The target is human mitochondrial genome maintenance exonuclease 1 (MGME1, UniProt Q9BQP7).

Target sequence: VPQNWFPIFNPERSDKPNASDPSVPLKIPLQRNVIPSVTRVLQQTMTKQQVFLLERWKQRMILELGEDGFKEYTSNVFLQGKRFHEALESILSPQETLKERDENLLKSGYIESVQHILKDVSGVRALESAVQHETLNYIGLLDCVAEYQGKLCVIDWKTSEKPKPFIQSTFDNPLQVVAYMGAMNHDTNYSFQVQCGLIVVAYKDGSPAHPHFMDAELCSQYWTKWLLRLEEYTEKKKNQ

Starting minibinder sequence: SPERLEEIIRKLEEAVKLFEEGKIEEALDILWEVLEELLELIEETGDPELYEILLRVMDALELIDYGRPEEAIRILEEAIRRLEELIE

Co-folded model of the target and the binder:
């Protein structure tokens, strides 16, 4: 149990968009800041199990590809992920044009992989938008806030070369989602809150993406785990 | 300690039962716990047999994600037998 518990939901906020809300999704700019990002907190507080798995994977890849091959492989994976997120932002922007350059981004297996998910996504409220939790002192850049099958969700898009049919195989992704959610729900740049999450894992070969829906109860459970990781991060920084 | 190995065996047996019942996510939660416990024992003992068993549990986790639960079950059953031999 974290020593400094804070609620993920804000009872003063509606989970229904106001009719007067802007028709264009929010895109709050990310400001350079001395407080840590969600991803930094998670990277700096990896469990022993996570460190073991990552180091073993790195060593096996280096054995197979060589150090230069491994470096090239990881650079390509990063580029593919970046292009995937750019394509999704373009697809999900209302009234944005699907120009020829966007069509090149749309020609990836990852985009094919998510088509069945996108059919269930509507009411996009935020895209690539900064969130800040001023009380708990962390920031993030969320991918998307939209309705999925009628539920307003913080949606996080991931690429994977291995199947992730179960949320248990997504490691820290649920923590990332709830950290963004909790920050958004208490961020003055947003006038509404979100109580559900969605992790969407897309595949390079175009195979159907795996959605991992997180209802409010599951989000609350992962929120507690996020708070413990943030507390661990804070304690580590005090001792530096 | 034999008590910690016996607890790991019980968890693996429960996971196999859950896989057979189609309760995949509950079984996966148990397997991740087993992995953590095995890592702790390996750090404490340096036992290379425990390290090999850890690798087999990791193989089983991967097979589940690839939709090959029958093969994962067989690997877990072998891991159980190997752990039982360490107690004897």

Every structure and every effect on binding described here comes from computation, not from an experiment.

## Candidate 1

Does E62D+Y66L make the starting design a better binder?

Prediction: No, a slightly worse one.

Both mutations sit in the binder's third helix. E62 forms a salt bridge with target K162, whereas aspartate, one carbon shorter, hardly reaches it. Binder L66 rests against target P163, as the tyrosine does. The lost charge pair is a plausible cost, though the two effects cannot be separated. The starting sequence remains the working design.

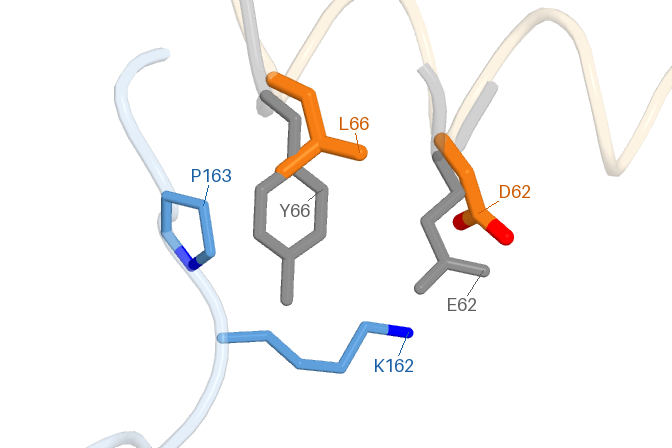
Y66L+E62D near target K162 and P163, with old side chains gray, new ones orange and target residues blue. Dashes in these pictures mark polar contacts in a single prediction; only those that persist from model to model count as bonds in the text.

## Candidate 2

Following E25Q+E62D, how does binding compare with that of the working design?

Prediction: It is slightly weaker.

Binder E25, in helix 2, lies against target F166 and Q168, and glutamine keeps only the Q168 contact. Binder D62 again falls short of a salt bridge to target K162. Either loss could account for the decline, and neither mutation is kept.

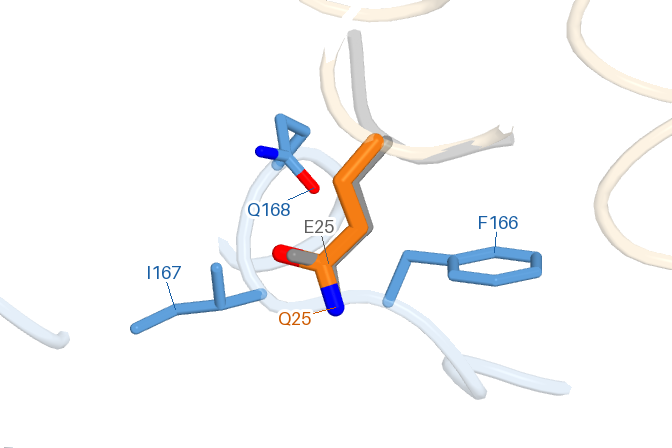
E25Q beside target F166, I167 and Q168.

## Candidate 3

Does the L39I+E52L+E62D variant hold onto the target as well as before?

Prediction: No, it holds on a little less well.

In binder helix 2, I39 meets target Q49 and F52 as leucine does, while nearby L35 gains target L53. Binder position 52, in helix 3, has no lasting partner before or after. This time D62 retains the salt bridge to target K162, so the contacts do not explain the decline. The working design stands.

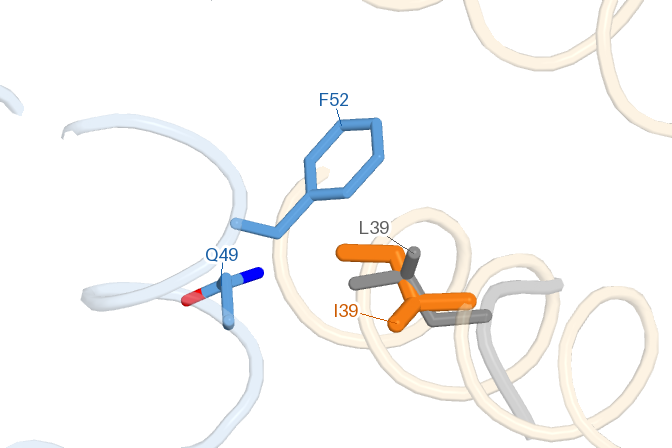
L39I with target Q49 and F52.

## Candidate 4

Is the effect of L35M+L61W on affinity enhancing, neutral or detrimental?

Prediction: About neutral.

Binder L61, in helix 3, makes no consistent contact with the target. The larger tryptophan reaches target Q168 and hydrogen-bonds to S169. Binder W32, E36 and L39 also gain target Q50, Q49 and K48, respectively, but M35 only grazes Q49, against which leucine packs. The added contacts bring no clear net benefit, and the pair is set aside.

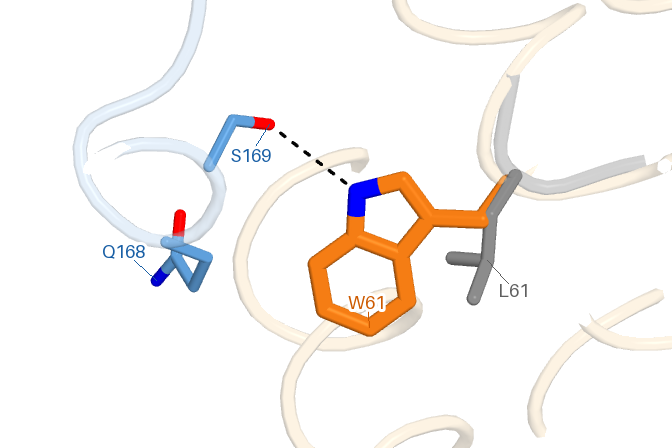
L61W next to target Q168 and S169.

## Candidate 5

Does E43Q+E62D make this a better binder?

Prediction: No, a slightly poorer one.

Binder E43, in helix 2, pairs with target K48, and binder E62 with target K162. Glutamine removes the charge from one position and aspartate shortens the other, leaving only glancing contacts with the lysines. Losing these salt bridges probably contributes to the result. Both glutamates stay.

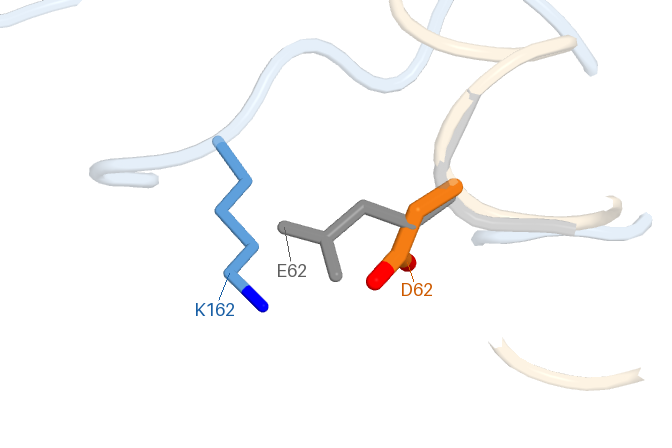
E62D and target K162.

## Candidate 6

After L61W+Y66E, how does the binder compare with the working design?

Prediction: It binds better.

Binder W61 again lies against target Q168 and hydrogen-bonds to S169, which suits a broad ring bearing a hydrogen-bond donor. The extra helix 2 contacts with target K48, Q49 and Q50 return too. Binder E66 largely gives up the tyrosine's contact with target P163.

Tryptophan cannot take sole credit, since candidate 4 also has it. The difference may come from keeping L35 or from placing E66's negative charge near target K162, although no salt bridge appears between them. L61W+Y66E becomes the working design.

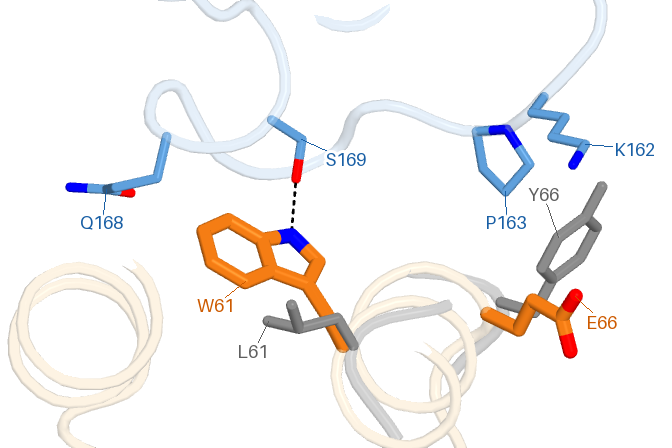
Y66E+L61W with target K162, P163, Q168 and S169.

## Candidate 7

With L39I alone, does the binder still hold onto the target as well?

Prediction: Yes, about as well.

Isoleucine has leucine's size and hydrophobic character, and it touches the same target residues, K48, Q49 and F52. Helix 3 trades contacts: binder L55 gains target F52, while target R56 gains packing from M58 and a salt bridge from D59 but loses its hydrogen bond with binder Y51. These shifts have little net effect, and L39 stays.

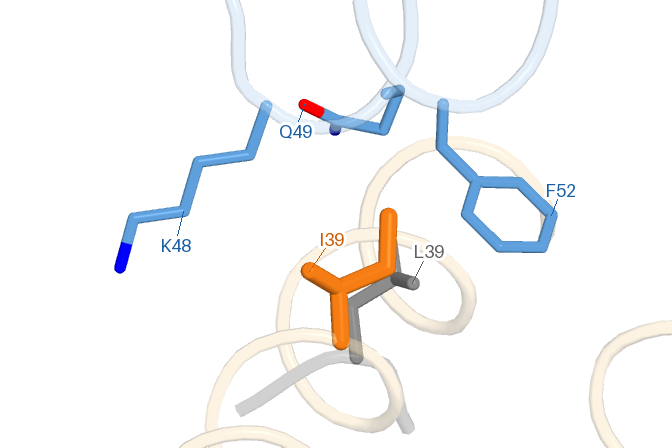
L39I among target K48, Q49 and F52.

## Candidate 8

How should we classify the effect of L35M on affinity: enhancing, neutral or detrimental?

Prediction: Essentially neutral.

In the working design, L35 only brushes target Q49. The longer, flexible methionine settles against both Q49 and L53, and binder L55 and M58 gain target F52 and R56, respectively. However, binder E40 loses its salt bridge to target K48, and binder Y51 its hydrogen bond to R56. Gains and losses may cancel, and the working design is unchanged.

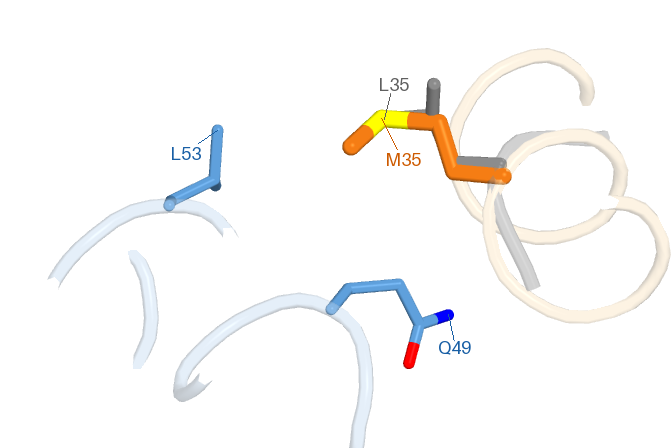
L35M beside target Q49 and L53.

## Candidate 9

Does Y51I improve the binder?

Prediction: No, it makes it far worse.

Binder Y51, in helix 3, packs against target F52 and hydrogen-bonds to R56. Isoleucine, with neither ring nor hydroxyl, has no steady partner. Helix 2 also loses some packing with target K48, Q50 and Q168, and new contacts from binder W32, L55 and M58 do not compensate.

Candidates 7 and 8 lose the same hydrogen bond without a net penalty, so the missing aromatic packing is the likelier cause. Tyrosine stays.

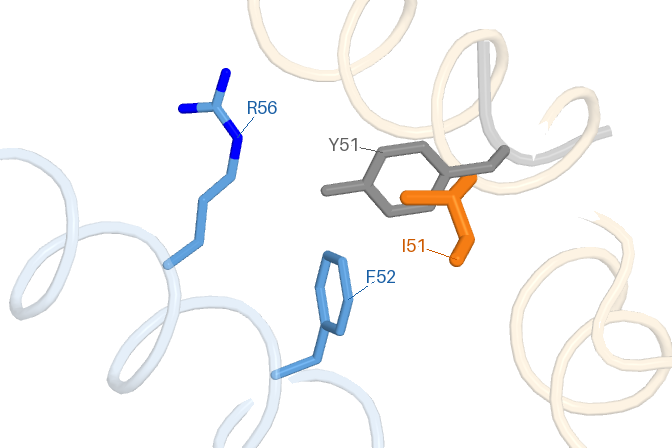
Y51I with target F52 and R56.

## Candidate 10

Following L39I+L55I, how does binding compare with that of the working design?

Prediction: It is comparable.

Binder I39 preserves the contacts with target K48, Q49 and F52. In helix 3, I55 adds target F52 to leucine's contact with R56, and M58 reaches R56 as well. Meanwhile binder E25 leaves target F166, and binder Y51 loses its hydrogen bond. The two isomer swaps appear tolerated, but they are not adopted.

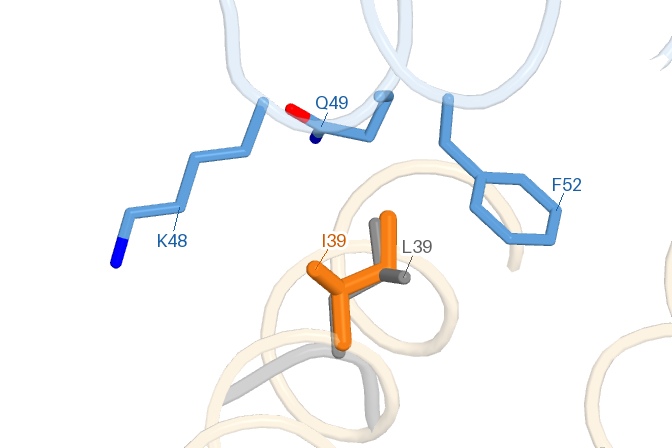
L39I near target K48, Q49 and F52.

## Candidate 11

Does the M58I variant hold onto the target as well as before?

Prediction: Yes, and even better.

Either side chain at this helix 3 position lies against target F52 and L53. The only change in contacts is the loss of the hydrogen bond from binder Y51 to target R56, which does not explain a gain. Perhaps the stiffer, branched isoleucine fits this hydrophobic patch more snugly than methionine. M58I joins the working design.

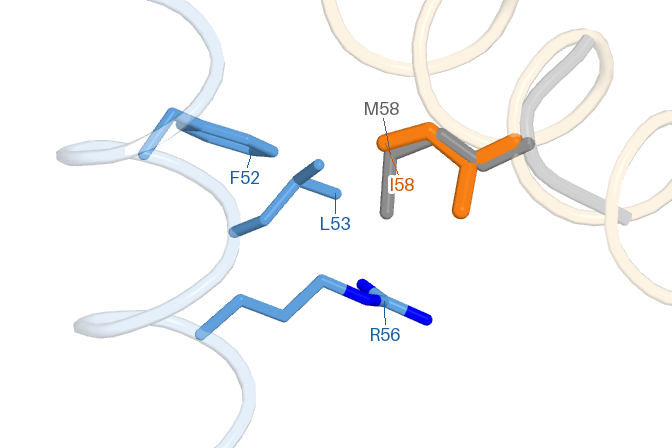
M58I with target F52, L53 and R56.

## Candidate 12

Is L35M+L39I enhancing, neutral or detrimental for affinity?

Prediction: Enhancing.

Binder M35 packs against target Q49 and L53, where leucine merely skims Q49, and I39 keeps target K48, Q49 and F52. Each mutation is about neutral alone in candidates 7 and 8. They lie one helical turn apart and may fit better together, or they may benefit from I58, which touches the same target helix. Both are carried forward.

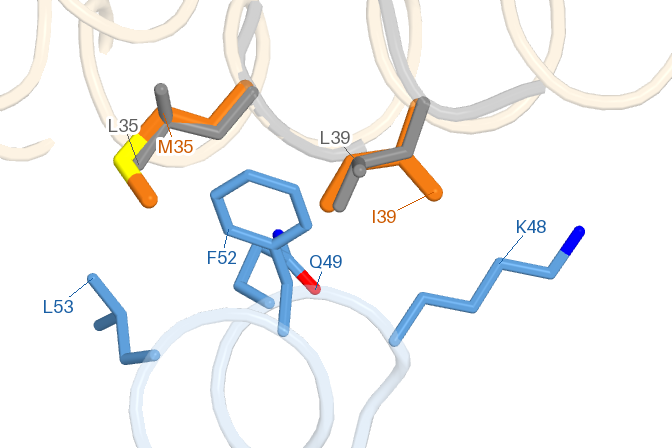
L39I+L35M alongside target K48, Q49, F52 and L53.

## Candidate 13

Does I39Q+E43Y make the working design a better binder?

Prediction: No, a much worse one.

Binder Q39 hydrogen-bonds to the backbone and side chain of target Q49 and still touches F52, but it gives up K48. Uncharged Y43 forfeits the salt bridge to that lysine and finds no replacement. Target Q49 also loses its backbone hydrogen bond with binder W32 and its packing with E36, while binder E25 slips off target F166.

The new hydrogen bonds apparently cannot repay these losses, though the blame cannot be divided between the mutations. Neither is kept.

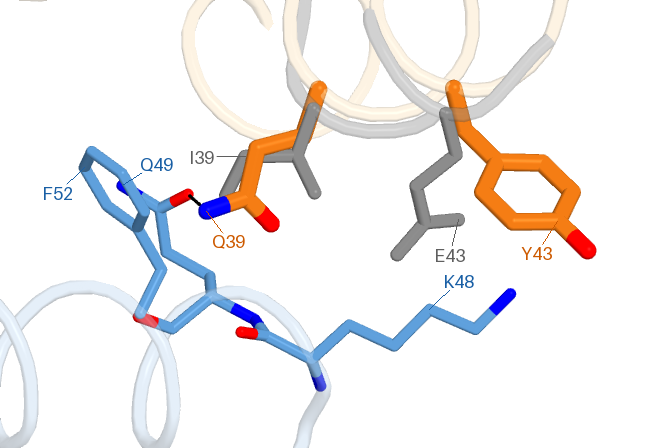
I39Q+E43Y near target K48, Q49 and F52.

## Candidate 14

After E52L+E62D, how does the binder compare with the working design?

Prediction: It binds far worse.

In the working design, binder E52 has no stable target contact, and E62 now scarcely touches target K162. The variant cannot be placed reliably on the target, so its contacts are unknown. Every candidate containing E62D has fared worse, but the old contacts do not explain a drop this large. Both mutations are dropped.

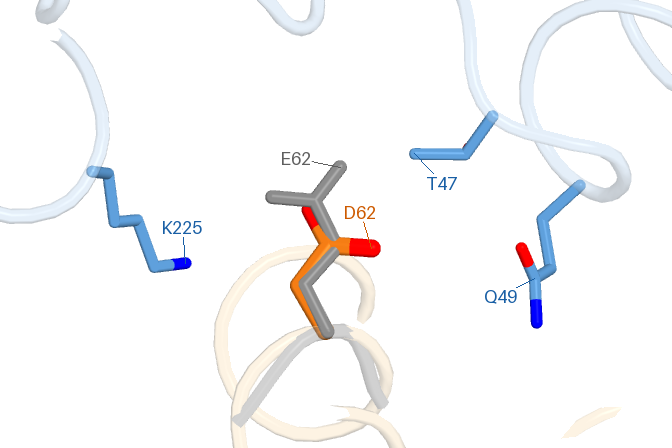
E62D with target T47, Q49 and K225, the old binder laid onto the new pose.

## Candidate 15

Does the M35Y+I58L variant still grip the target as well as before?

Prediction: No, far less well.

Binder M35 touches target Q49, binder I58 touches target F52, and they share target L53. A bulky tyrosine and a differently branched leucine may disrupt this joint packing. That remains an inference, because the variant's modelled position is too uncertain to read contacts from. M35 and I58 stay.

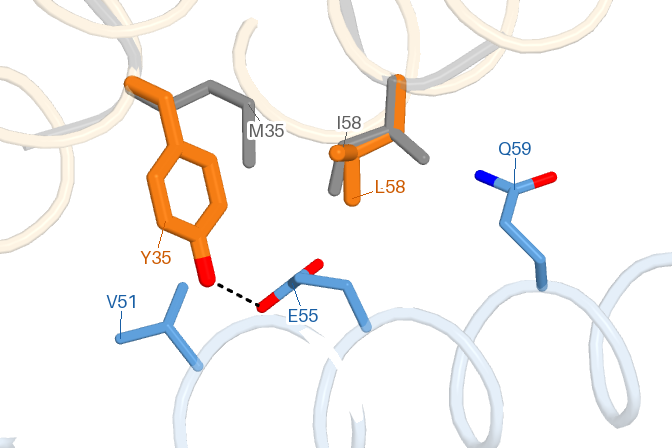
M35Y+I58L with target V51, E55 and Q59, the old binder superposed on the new pose.

## What does this target want from a binder?

The best design is candidate 12, which carries L35M+L39I+M58I+L61W+Y66E. It is predicted to bind far better than the start, with a confidently modelled interface.

Final sequence: SPERLEEIIRKLEEAVKLFEEGKIEEALDILWEVMEELIELIEETGDPELYEILLRVIDAWELIDEGRPEEAIRILEEAIRRLEELIE

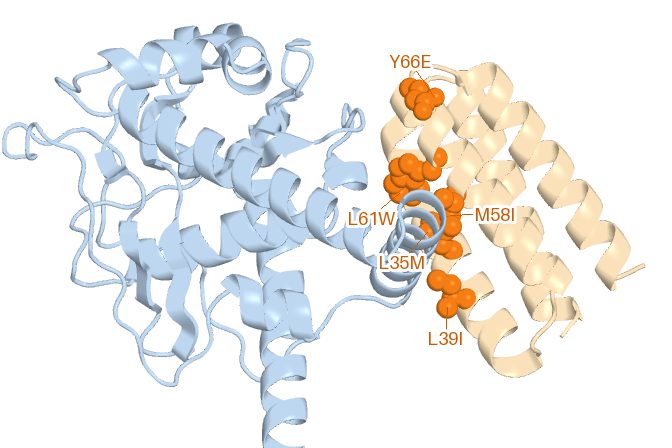
The final complex, with the target pale blue, the binder pale orange and side chains that differ from the start as orange spheres.

Against the target helix bearing Q49, F52 and L53, the predictions favor hydrophobic side chains: aromatic Y51, branched I58, and M35 together with I39. Binder W32, L54 and L55 complete this surface. At its edge, the acidic binder residues E40 and E43 pair with target K48.

Along target P165 to S169, the predictions favor W61, with its broad ring and hydrogen bond, in combination with E66. Binder I24, E25, L28 and I64 cover target F166, while D29 and D65 hydrogen-bond to target Q168 and S169, respectively. Most of these supporting positions are never mutated, so their importance is inferred from the model.

The predictions most strongly disfavor replacing the Y51 ring with isoleucine, and the pairs I39Q+E43Y, M35Y+I58L and E52L+E62D. They also lean toward glutamate over aspartate at binder position 62. Overall they favor well-fitted hydrophobic packing with the flanking charges preserved, and added contacts alone do not ensure a gain.